Side-chain swaps in a minibinder designed against a DsrE family protein

The target is a DsrE family protein from Gammaproteobacteria.

Target sequence: MSRSVLTPLTFLFLLLAHWPSYSSDADRYGVVFHVDSDTKMNHMLRQVGRHHAANHAMPTQVILIAEGVKAALDNATDSSGGAYSAQMEQLIAAGVRIVACETTLTSYGLSADDLALGIETIPSGVAELARLQVSHQWAYIKL

Starting binder sequence: DKDELKRIEIKEMMKEILLLFAEVDAEYARNKSKGDEKAKELYEEFRKLLKKIYNALQKKLRAL

Predicted starting complex, target first:
């Protein structure tokens, strides 16, 4: 009777083959910016732009909740008359995702049709913030 | 494979339209602050056209 039982080396090899695949590059991560105010929105958008320019390959998402969604409305302007939509459109074209909370829009009597071009929507901004951090290990930055 | 190439093509067109739209928005705002009503109105019409094209492309992309 052959004792071709698993040797310690064979058993260790099986563990290593399973382990390294799991622990080395399991998740590609990005950065999610949480924005809940339209005060100083142009400043916050510049900060997002500077991050994206420094980390061009990193997935970048901005989630607008509460008062933050007001800056994403079509033709929205800052206190000096500058258009927020142009800055957001430029960021979106550069590869940044800007996402507005549908629950927030509905509470203002608004819909996706009221948003600047290229802005996405998600049912719950808070749930997406949690999902990106918990399920995908994204960095979180409150602006 | 064929649908994926089409999706990439549509996304590229949408990106190009959005870049042009951003430029038009900036010109609209600049001419509005200058009080140049004729230029503002021209950029407003261009803005409407670009939005229509973008929305049509987005609708086509969703259908794939």
């Amino acid at each position: 009777m052959s004792r071709s039982v698993l040797t310690p080396l064979t058993f260790l090899f099986l563990l290593l083959a399973h382990w390294p695949s799991y622990s080395s590059d399991a998740d590609r991560y990005g950065v999610v910016f949480h924005v809940d105010s339209d005060t100083k929105m142009n400043h916050m958008l510049r900060q997002v732009g500077r991050h994206h320019a420094a980390n061009h390959a990193m997935p970048t998402q901005v989630i607008l909740i509460a008062e933050g969604v007001k800056a994403a409305l079509d033709n929205a302007t800052d206190s000096s008359g500058g258009a927020y939509s142009a800055q957001m459109e430029q960021l979106i074209a550069a590869g940044v995702r800007i996402v507005a909370c549908e629950t927030t829009l509905t509470s203002y009597g608004l819909s996706a049709d009221d948003l600047a071009l290229g802005i996405e929507t998600i049912p719950s901004g808070v749930a997406e913030l949690a999902r990106l951090q918990v399920s995908h290990q994204w960095a979180y930055i409150k602006l | 494979d064929k649908d994926e190439l089409k999706r990439i093509e549509i996304k590229e067109m949408m990106k190009e339209i959005l870049l042009l739209f951003a430029e038009v928005d900036a010109e609209y705002a600049r001419n509005k602050s200058k009080g140049d009503e004729k230029a503002k109105e021209l950029y407003e019409e261009f803005r409407k056209l670009l939005k229509k094209i973008y929305n049509a492309l987005q609708k086509k992309l969703r259908a794939l």

Every structure and effect described here comes from computational prediction, not from measurement.

The first mutant carries D25N in helix 1 of the binder, where the aspartate hydrogen-bonds to target S85 and lies near the like-charged target E89. Predicted affinity is lower than for the starting design, and the model cannot place the binder reliably. Removing a repulsion might have been expected to help, but the charged carboxylate may be a better partner for the serine hydroxyl than a neutral amide is.

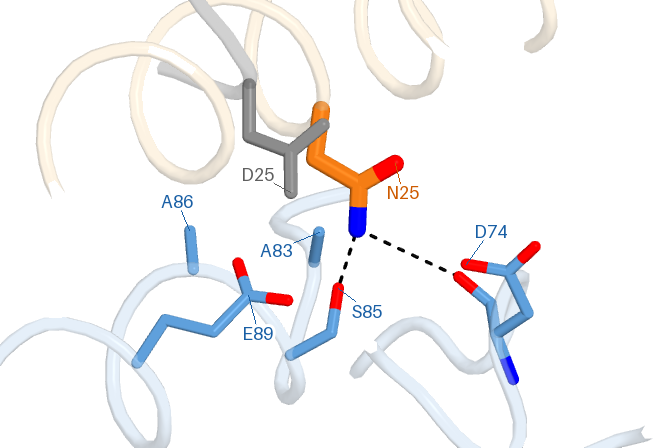
D25N near target S85 and E89, with the old side chain in gray, the new one in orange and target residues in blue. Only one of the repeated predictions is pictured each time, with dashes for its possible hydrogen bonds; some don't hold up in repeat predictions, and the text doesn't count them.

The next mutant combines A22G, R47G and Y54F. Binder A22, in helix 1, rests against target E89, while in helix 2 R47 forms a salt bridge with target D74 and Y54 lies on target L117 and G118. Together the swaps lower predicted affinity and leave the binding mode uncertain. Two glycines could loosen the helices, and the salt bridge is no longer possible, but the effects of the three swaps cannot be separated.

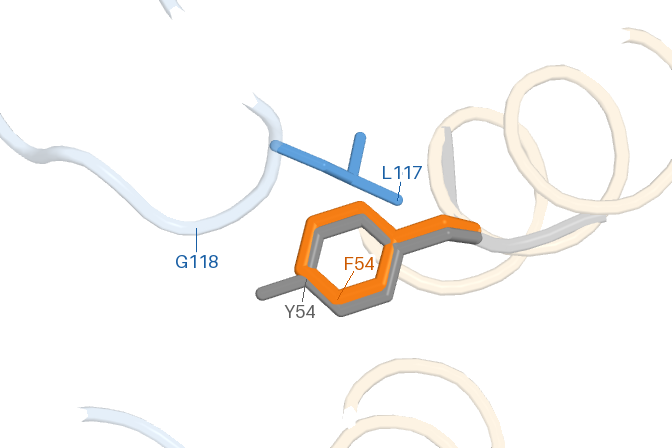
Y54F beside target L117 and G118, with the mutant overlaid on the earlier pose.

L19V, D25L and K51L are then made together. Binder L19 contacts target A93 from helix 1, D25 bonds to target S85, and K51 in helix 2 pairs with target D74 while leaning on L117. This mutant also has lower predicted affinity, with no dependable arrangement of the two chains. Leucine can make neither the hydrogen bond nor the salt bridge, so lost polar contacts are a plausible cause.

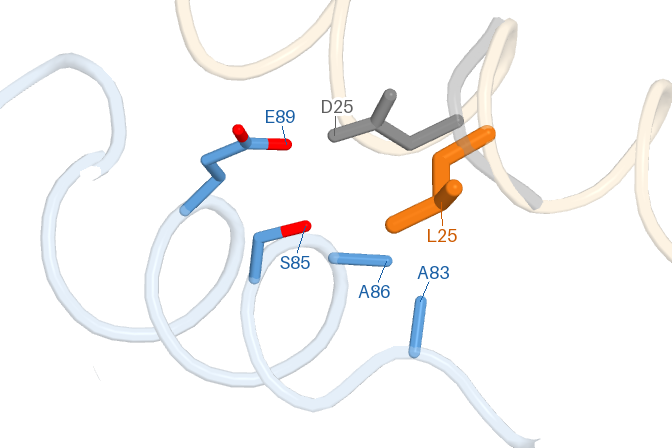
D25L near target S85 and E89, with the mutant superposed on the earlier pose.

Another mutant brings together L19F, A26V and R47Y. The original binder residues, respectively, touch target A93, graze target A86 from helix 1, and pair with target D74. Predicted affinity falls below that of the start, and the docking is unresolved. Tyrosine offers the aspartate no positive charge, and the larger helix 1 residues may crowd the target, though no single swap can be blamed.

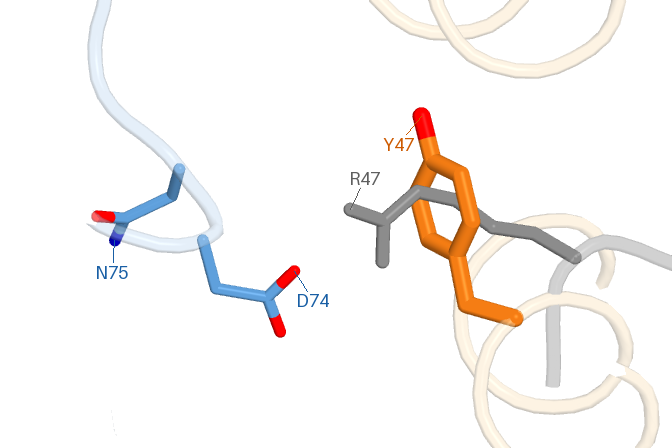
R47Y alongside target D74 and N75.

D25M returns to the binder aspartate that bonds to target S85 near E89. The result is lower predicted affinity, again without a trustworthy pose. With asparagine and methionine each tested alone, the inference is that relieving the repulsion from E89 does not make up for losing the carboxylate at S85.

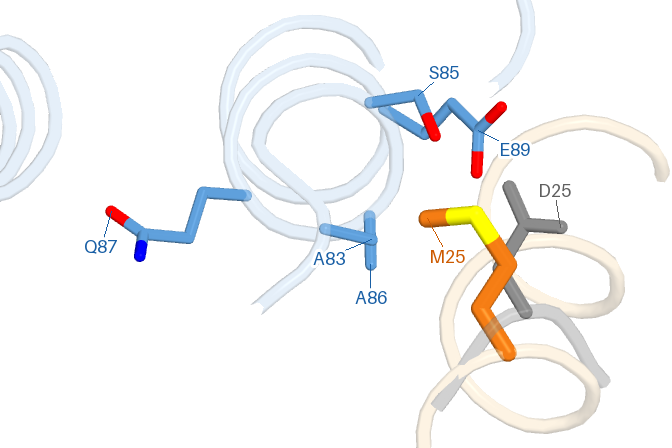
D25M near target S85, A86 and E89, with the mutant overlaid on the earlier pose.

L18D changes a helix 1 leucine that nestles among target E89, I92, A93 and L117. Predicted affinity is lower, and the binder finds no well-defined position. An aspartate here would probably bury a charge against a mostly nonpolar patch, and would also face the negative charge of E89.

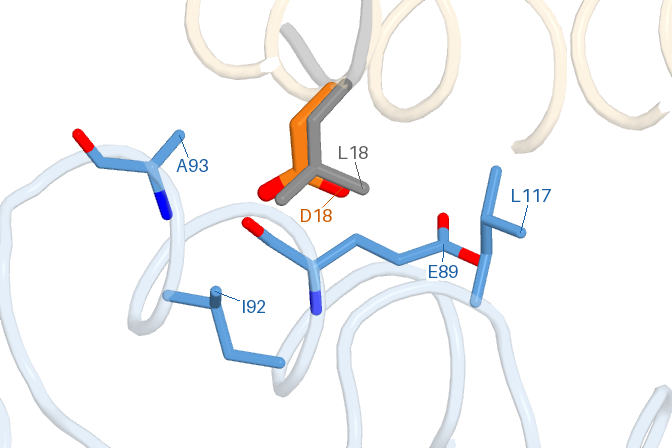
L18D among target E89, I92, A93 and L117, with the mutant superposed on the earlier pose.

The following mutant has L19M, F21Y and A22L, all in helix 1. Binder L19 meets target A93, F21 lies against target E89 and L117, and A22 also contacts E89. The combination lowers predicted affinity, and the modelled complex is too uncertain to interpret. Added bulk at positions 21 and 22 may hold the helix away from the target, but this is only a conjecture.

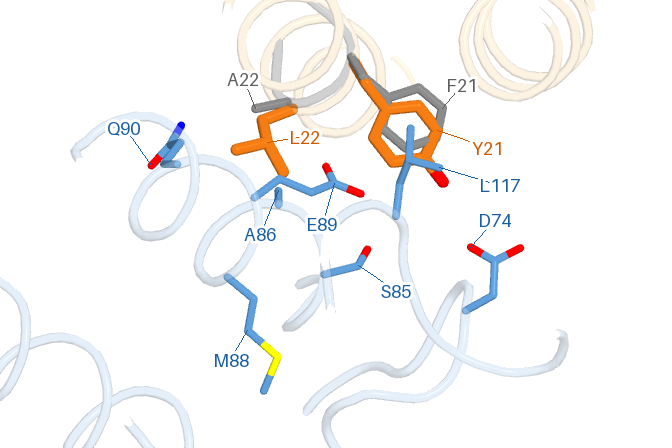
A22L and F21Y near target A86, E89 and L117, with the mutant overlaid on the earlier pose.

F21M alters only the binder phenylalanine that lies against target E89 and L117. Predicted affinity is much higher, and this mutant replaces the start as the best design so far. Methionine keeps the same partners, but the binder shifts: its A22 now contacts target A86 and makes a backbone hydrogen bond to E89, and its R47 lies against target D74. A flexible, slimmer side chain probably lets helix 1 settle in a way that the rigid ring prevents.

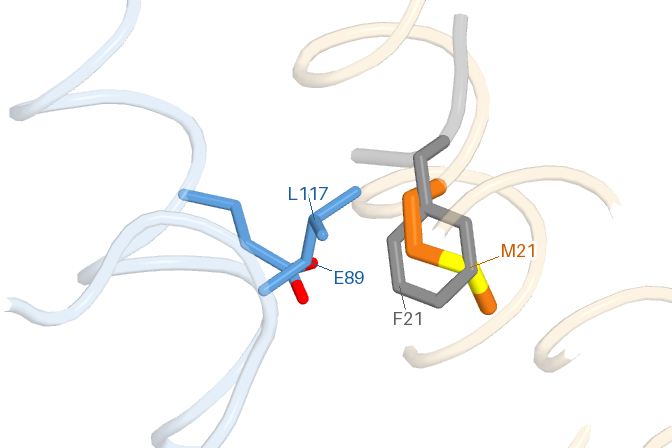
F21M next to target E89 and L117.

On this background, L18F replaces the binder leucine surrounded by target E89, I92, A93 and L117. Predicted affinity drops far below that of the best design so far. The ring keeps those neighbors and reaches target G118, but the binder moves. Its K51, N55 and R62 gain contacts with target D74, D113 and T121, respectively, while its K15 and L19 leave target A93 and its M21 leaves E89. The ring appears too large for the site, levering helix 1 away at a cost that the new contacts do not repay.

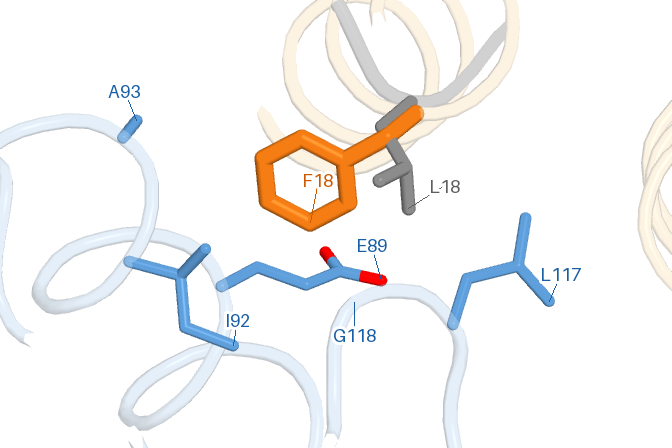
L18F among target E89, I92, A93, L117 and G118, with the previous binder overlaid on the new pose.

L19Q changes the binder leucine that covers target A93. It gives lower predicted affinity than the F21M design. Glutamine still touches A93, so the list of partners does not explain the loss, although a polar amide is probably a poorer match for an alanine methyl group.

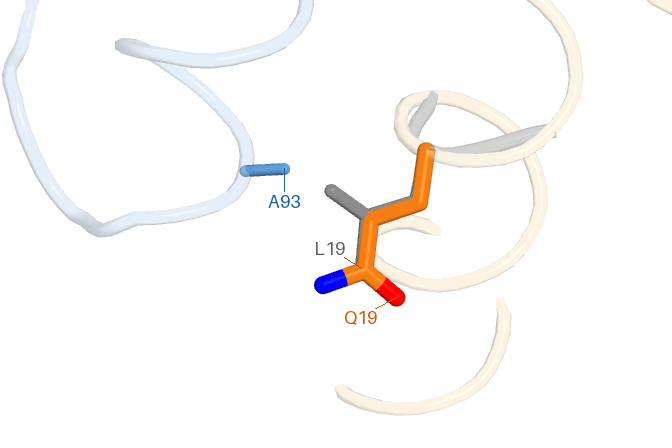
L19Q beside target A93, with the previous binder superposed on the new pose.

Y54V replaces the helix 2 tyrosine that spans L117 and G118 in a target loop. For this mutant, predicted affinity is lower. Valine reaches only L117, and the binder repositions so that its Q58 contacts target G118 and E120 and hydrogen-bonds to the G118 backbone, while its R47 no longer lies against target D74. Glycine leaves the backbone exposed, and a flat ring likely covers it better than this rearrangement does.

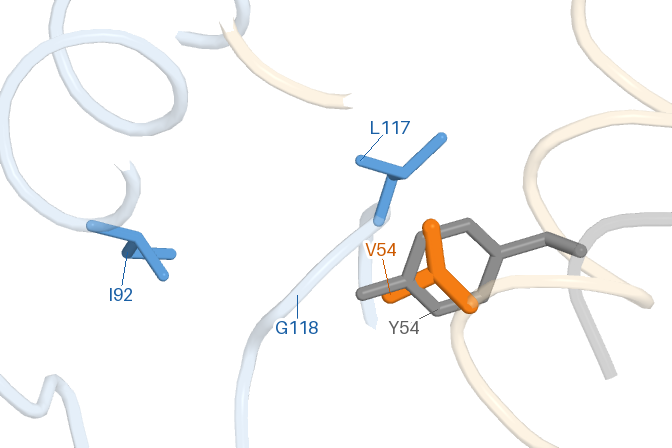
Y54V near target I92, L117 and G118.

A22I is made at the binder alanine that now contacts target A86 and bonds through its backbone to target E89. Predicted affinity is much lower. Isoleucine touches target E89 and Q90 in a displaced pose, in which binder K15 and L19 lose target A93 and binder M21 loses E89. The same losses follow L18F, suggesting that extra bulk at either position wedges helix 1 away from the target helix.

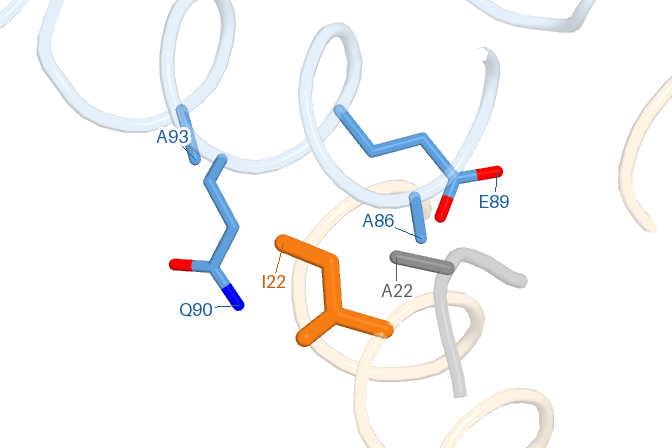
A22I near target A86, E89, Q90 and A93.

R47K exchanges the helix 2 arginine that lies against target D74 and forms a salt bridge with it. Predicted affinity rises sharply, making this the best design so far, with F21M and R47K both carried forward. Lysine retains the salt bridge and adds a hydrogen bond to target N75. Its compact ammonium group may fit between these two loop residues better than the broad guanidinium of arginine.

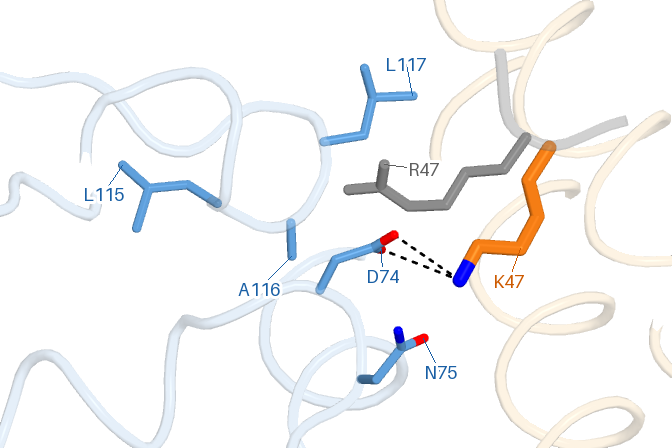
R47K with target D74, N75 and L117.

L49E affects a helix 2 leucine that has no persistent contact with the target. Predicted affinity is essentially unchanged, and the swap is not kept. The glutamate makes no lasting contact either, as expected for a position outside the interface.

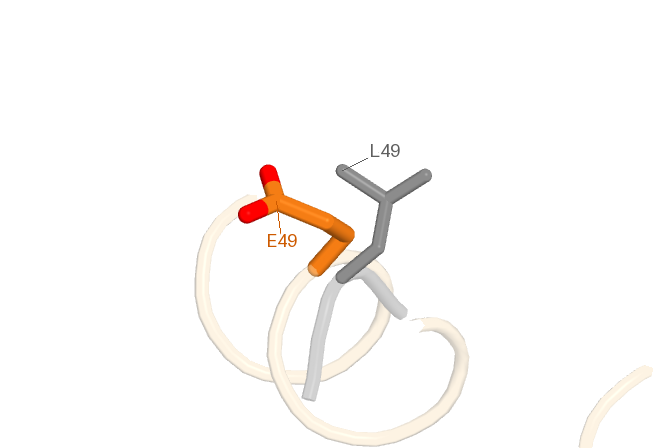
L49E, with no target residue close enough to be shown.

A29T changes a helix 1 alanine that only brushes target T77, G81 and A83. The mutant has lower predicted affinity than the best design so far. Threonine rests on A83, and binder Y43 gains a hydrogen bond to target N75, so the contacts do not account for the decline. One possibility is that a β-branched residue suits the helix less well than alanine.

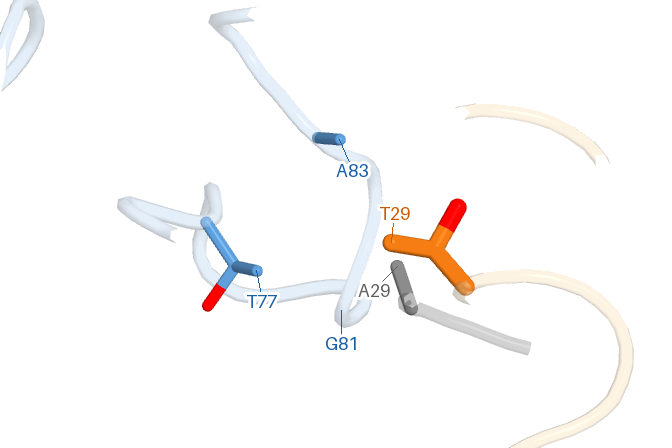
A29T near target T77, G81 and A83.

I17A, L19M and Y54S make up the next mutant. Binder I17 in helix 1 grazes target L117, L19 at this stage contacts target Q90 and A93, and Y54 covers target L117 and G118. Predicted affinity is far lower, and no reliable complex emerges. Trimming positions 17 and 54 may strip nonpolar cover from L117, which would agree with Y54V, but the share of each swap is unknown.

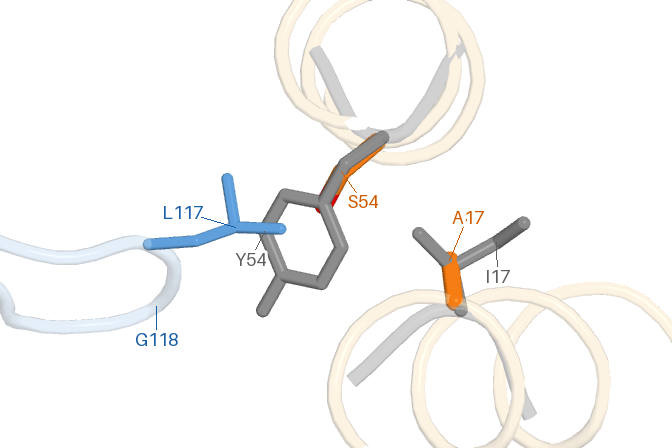
Y54S and I17A near target L117 and G118, with the mutant overlaid on the earlier pose.

L42E, L49E and L50K put charges in place of three helix 2 leucines. Binder L42 and L49 have no lasting target contact, and L50 only skims target L117. Predicted affinity is higher, and all three swaps pass into the new best design so far. The new side chains engage the target no more than the old ones. Elsewhere, binder K47 now lies against target D74, binder K51 hydrogen-bonds to the backbone of target L115, and binder D25 is no longer close to the like-charged D74. The effect seems indirect, perhaps a small adjustment of helix 2. L49E alone is neutral, which points to the other swaps or to the combination.

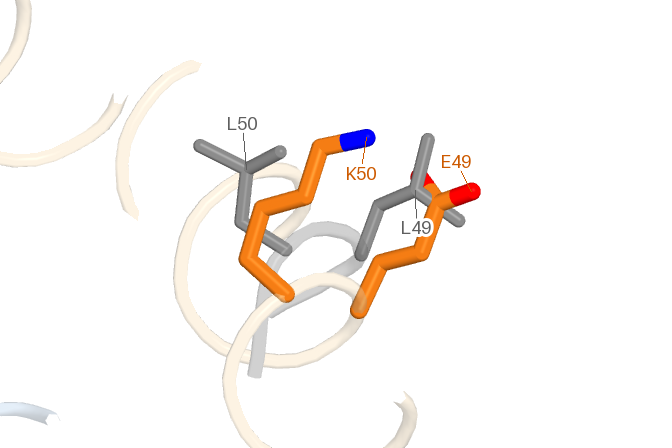
L50K and L49E, with no target residue near enough to be drawn.

Y54L revisits the binder tyrosine lying across target L117 and G118. A large fall in predicted affinity follows. Leucine touches L117 but not G118, and binder K47 loses its hydrogen bond to target N75. As with valine, hydrophobicity alone seems insufficient, and the reach of the ring may help to hold helix 2 in position.

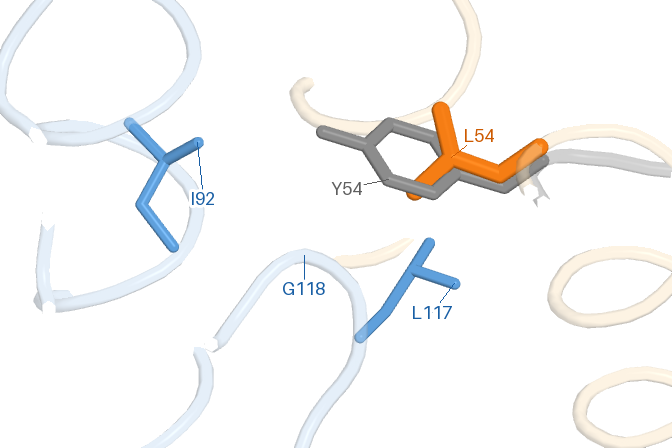
Y54L near target I92, L117 and G118.

M13K changes a helix 1 methionine that makes no regular contact with the target. Predicted affinity stays about the same, and the best design so far is retained. Lysine likewise stays clear of the target, which probably explains why the charge is tolerated.

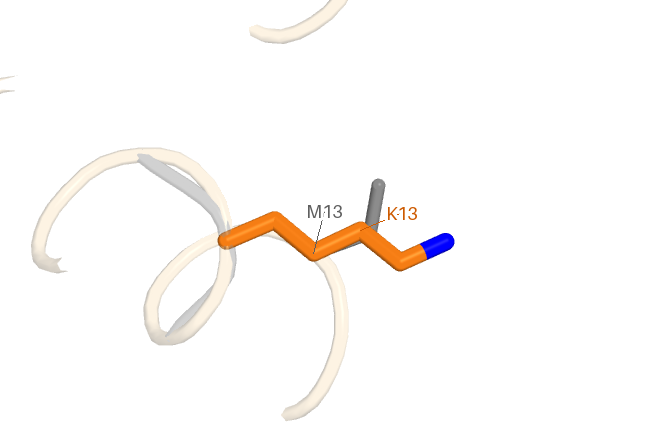
M13K, with no target residue within range of the view.

The best design overall carries F21M, L42E, R47K, L49E and L50K. Its predicted affinity is much higher than that of the start, and its interface is modelled with confidence.

Final binder sequence: DKDELKRIEIKEMMKEILLLMAEVDAEYARNKSKGDEKAKEEYEEFKKEKKKIYNALQKKLRAL

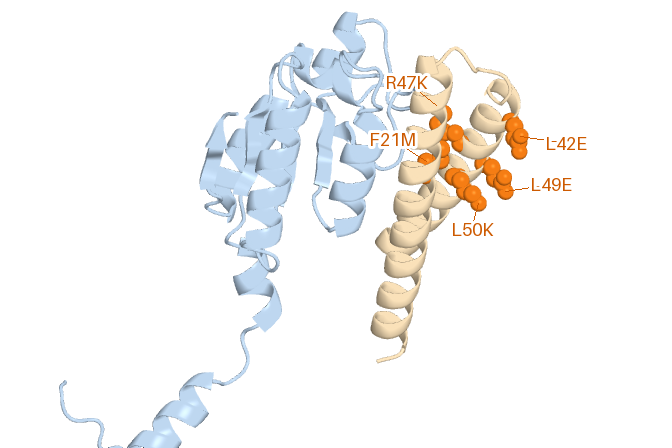
The final complex, with the target in pale blue, the binder in pale orange and side chains that differ from the start as orange spheres.

The predictions favor a binder whose first helix fits closely against the target helix running from S85 to A93. At binder position 18, leucine suits the patch formed by target E89, I92, A93 and L117, where neither an acid nor an aromatic ring does as well. Binder L19 and K15 cover target A93, with leucine preferred to glutamine at 19. Flexible methionine is favored over phenylalanine at 21, and alanine over larger residues at 22 and 29. Aspartate at 25 is the preferred partner for target S85, despite the nearby E89.

Along the second helix, the predictions favor positive charge facing target D74. Binder K47 supplies it while also bonding to target N75, as does binder E44, and binder K51 pairs with D74 while reaching the backbone of target L115. Position 54 is best served by tyrosine across target L117 and G118, although the role of its hydroxyl is not tested alone. Charged residues are tolerated away from the interface at binder positions 13 and 49, and at 42 and 50 in the combination tried. The changes to avoid, by these predictions, are extra bulk at 18 or 22, a smaller aliphatic residue at 54, and removal of the charges facing target S85 and D74.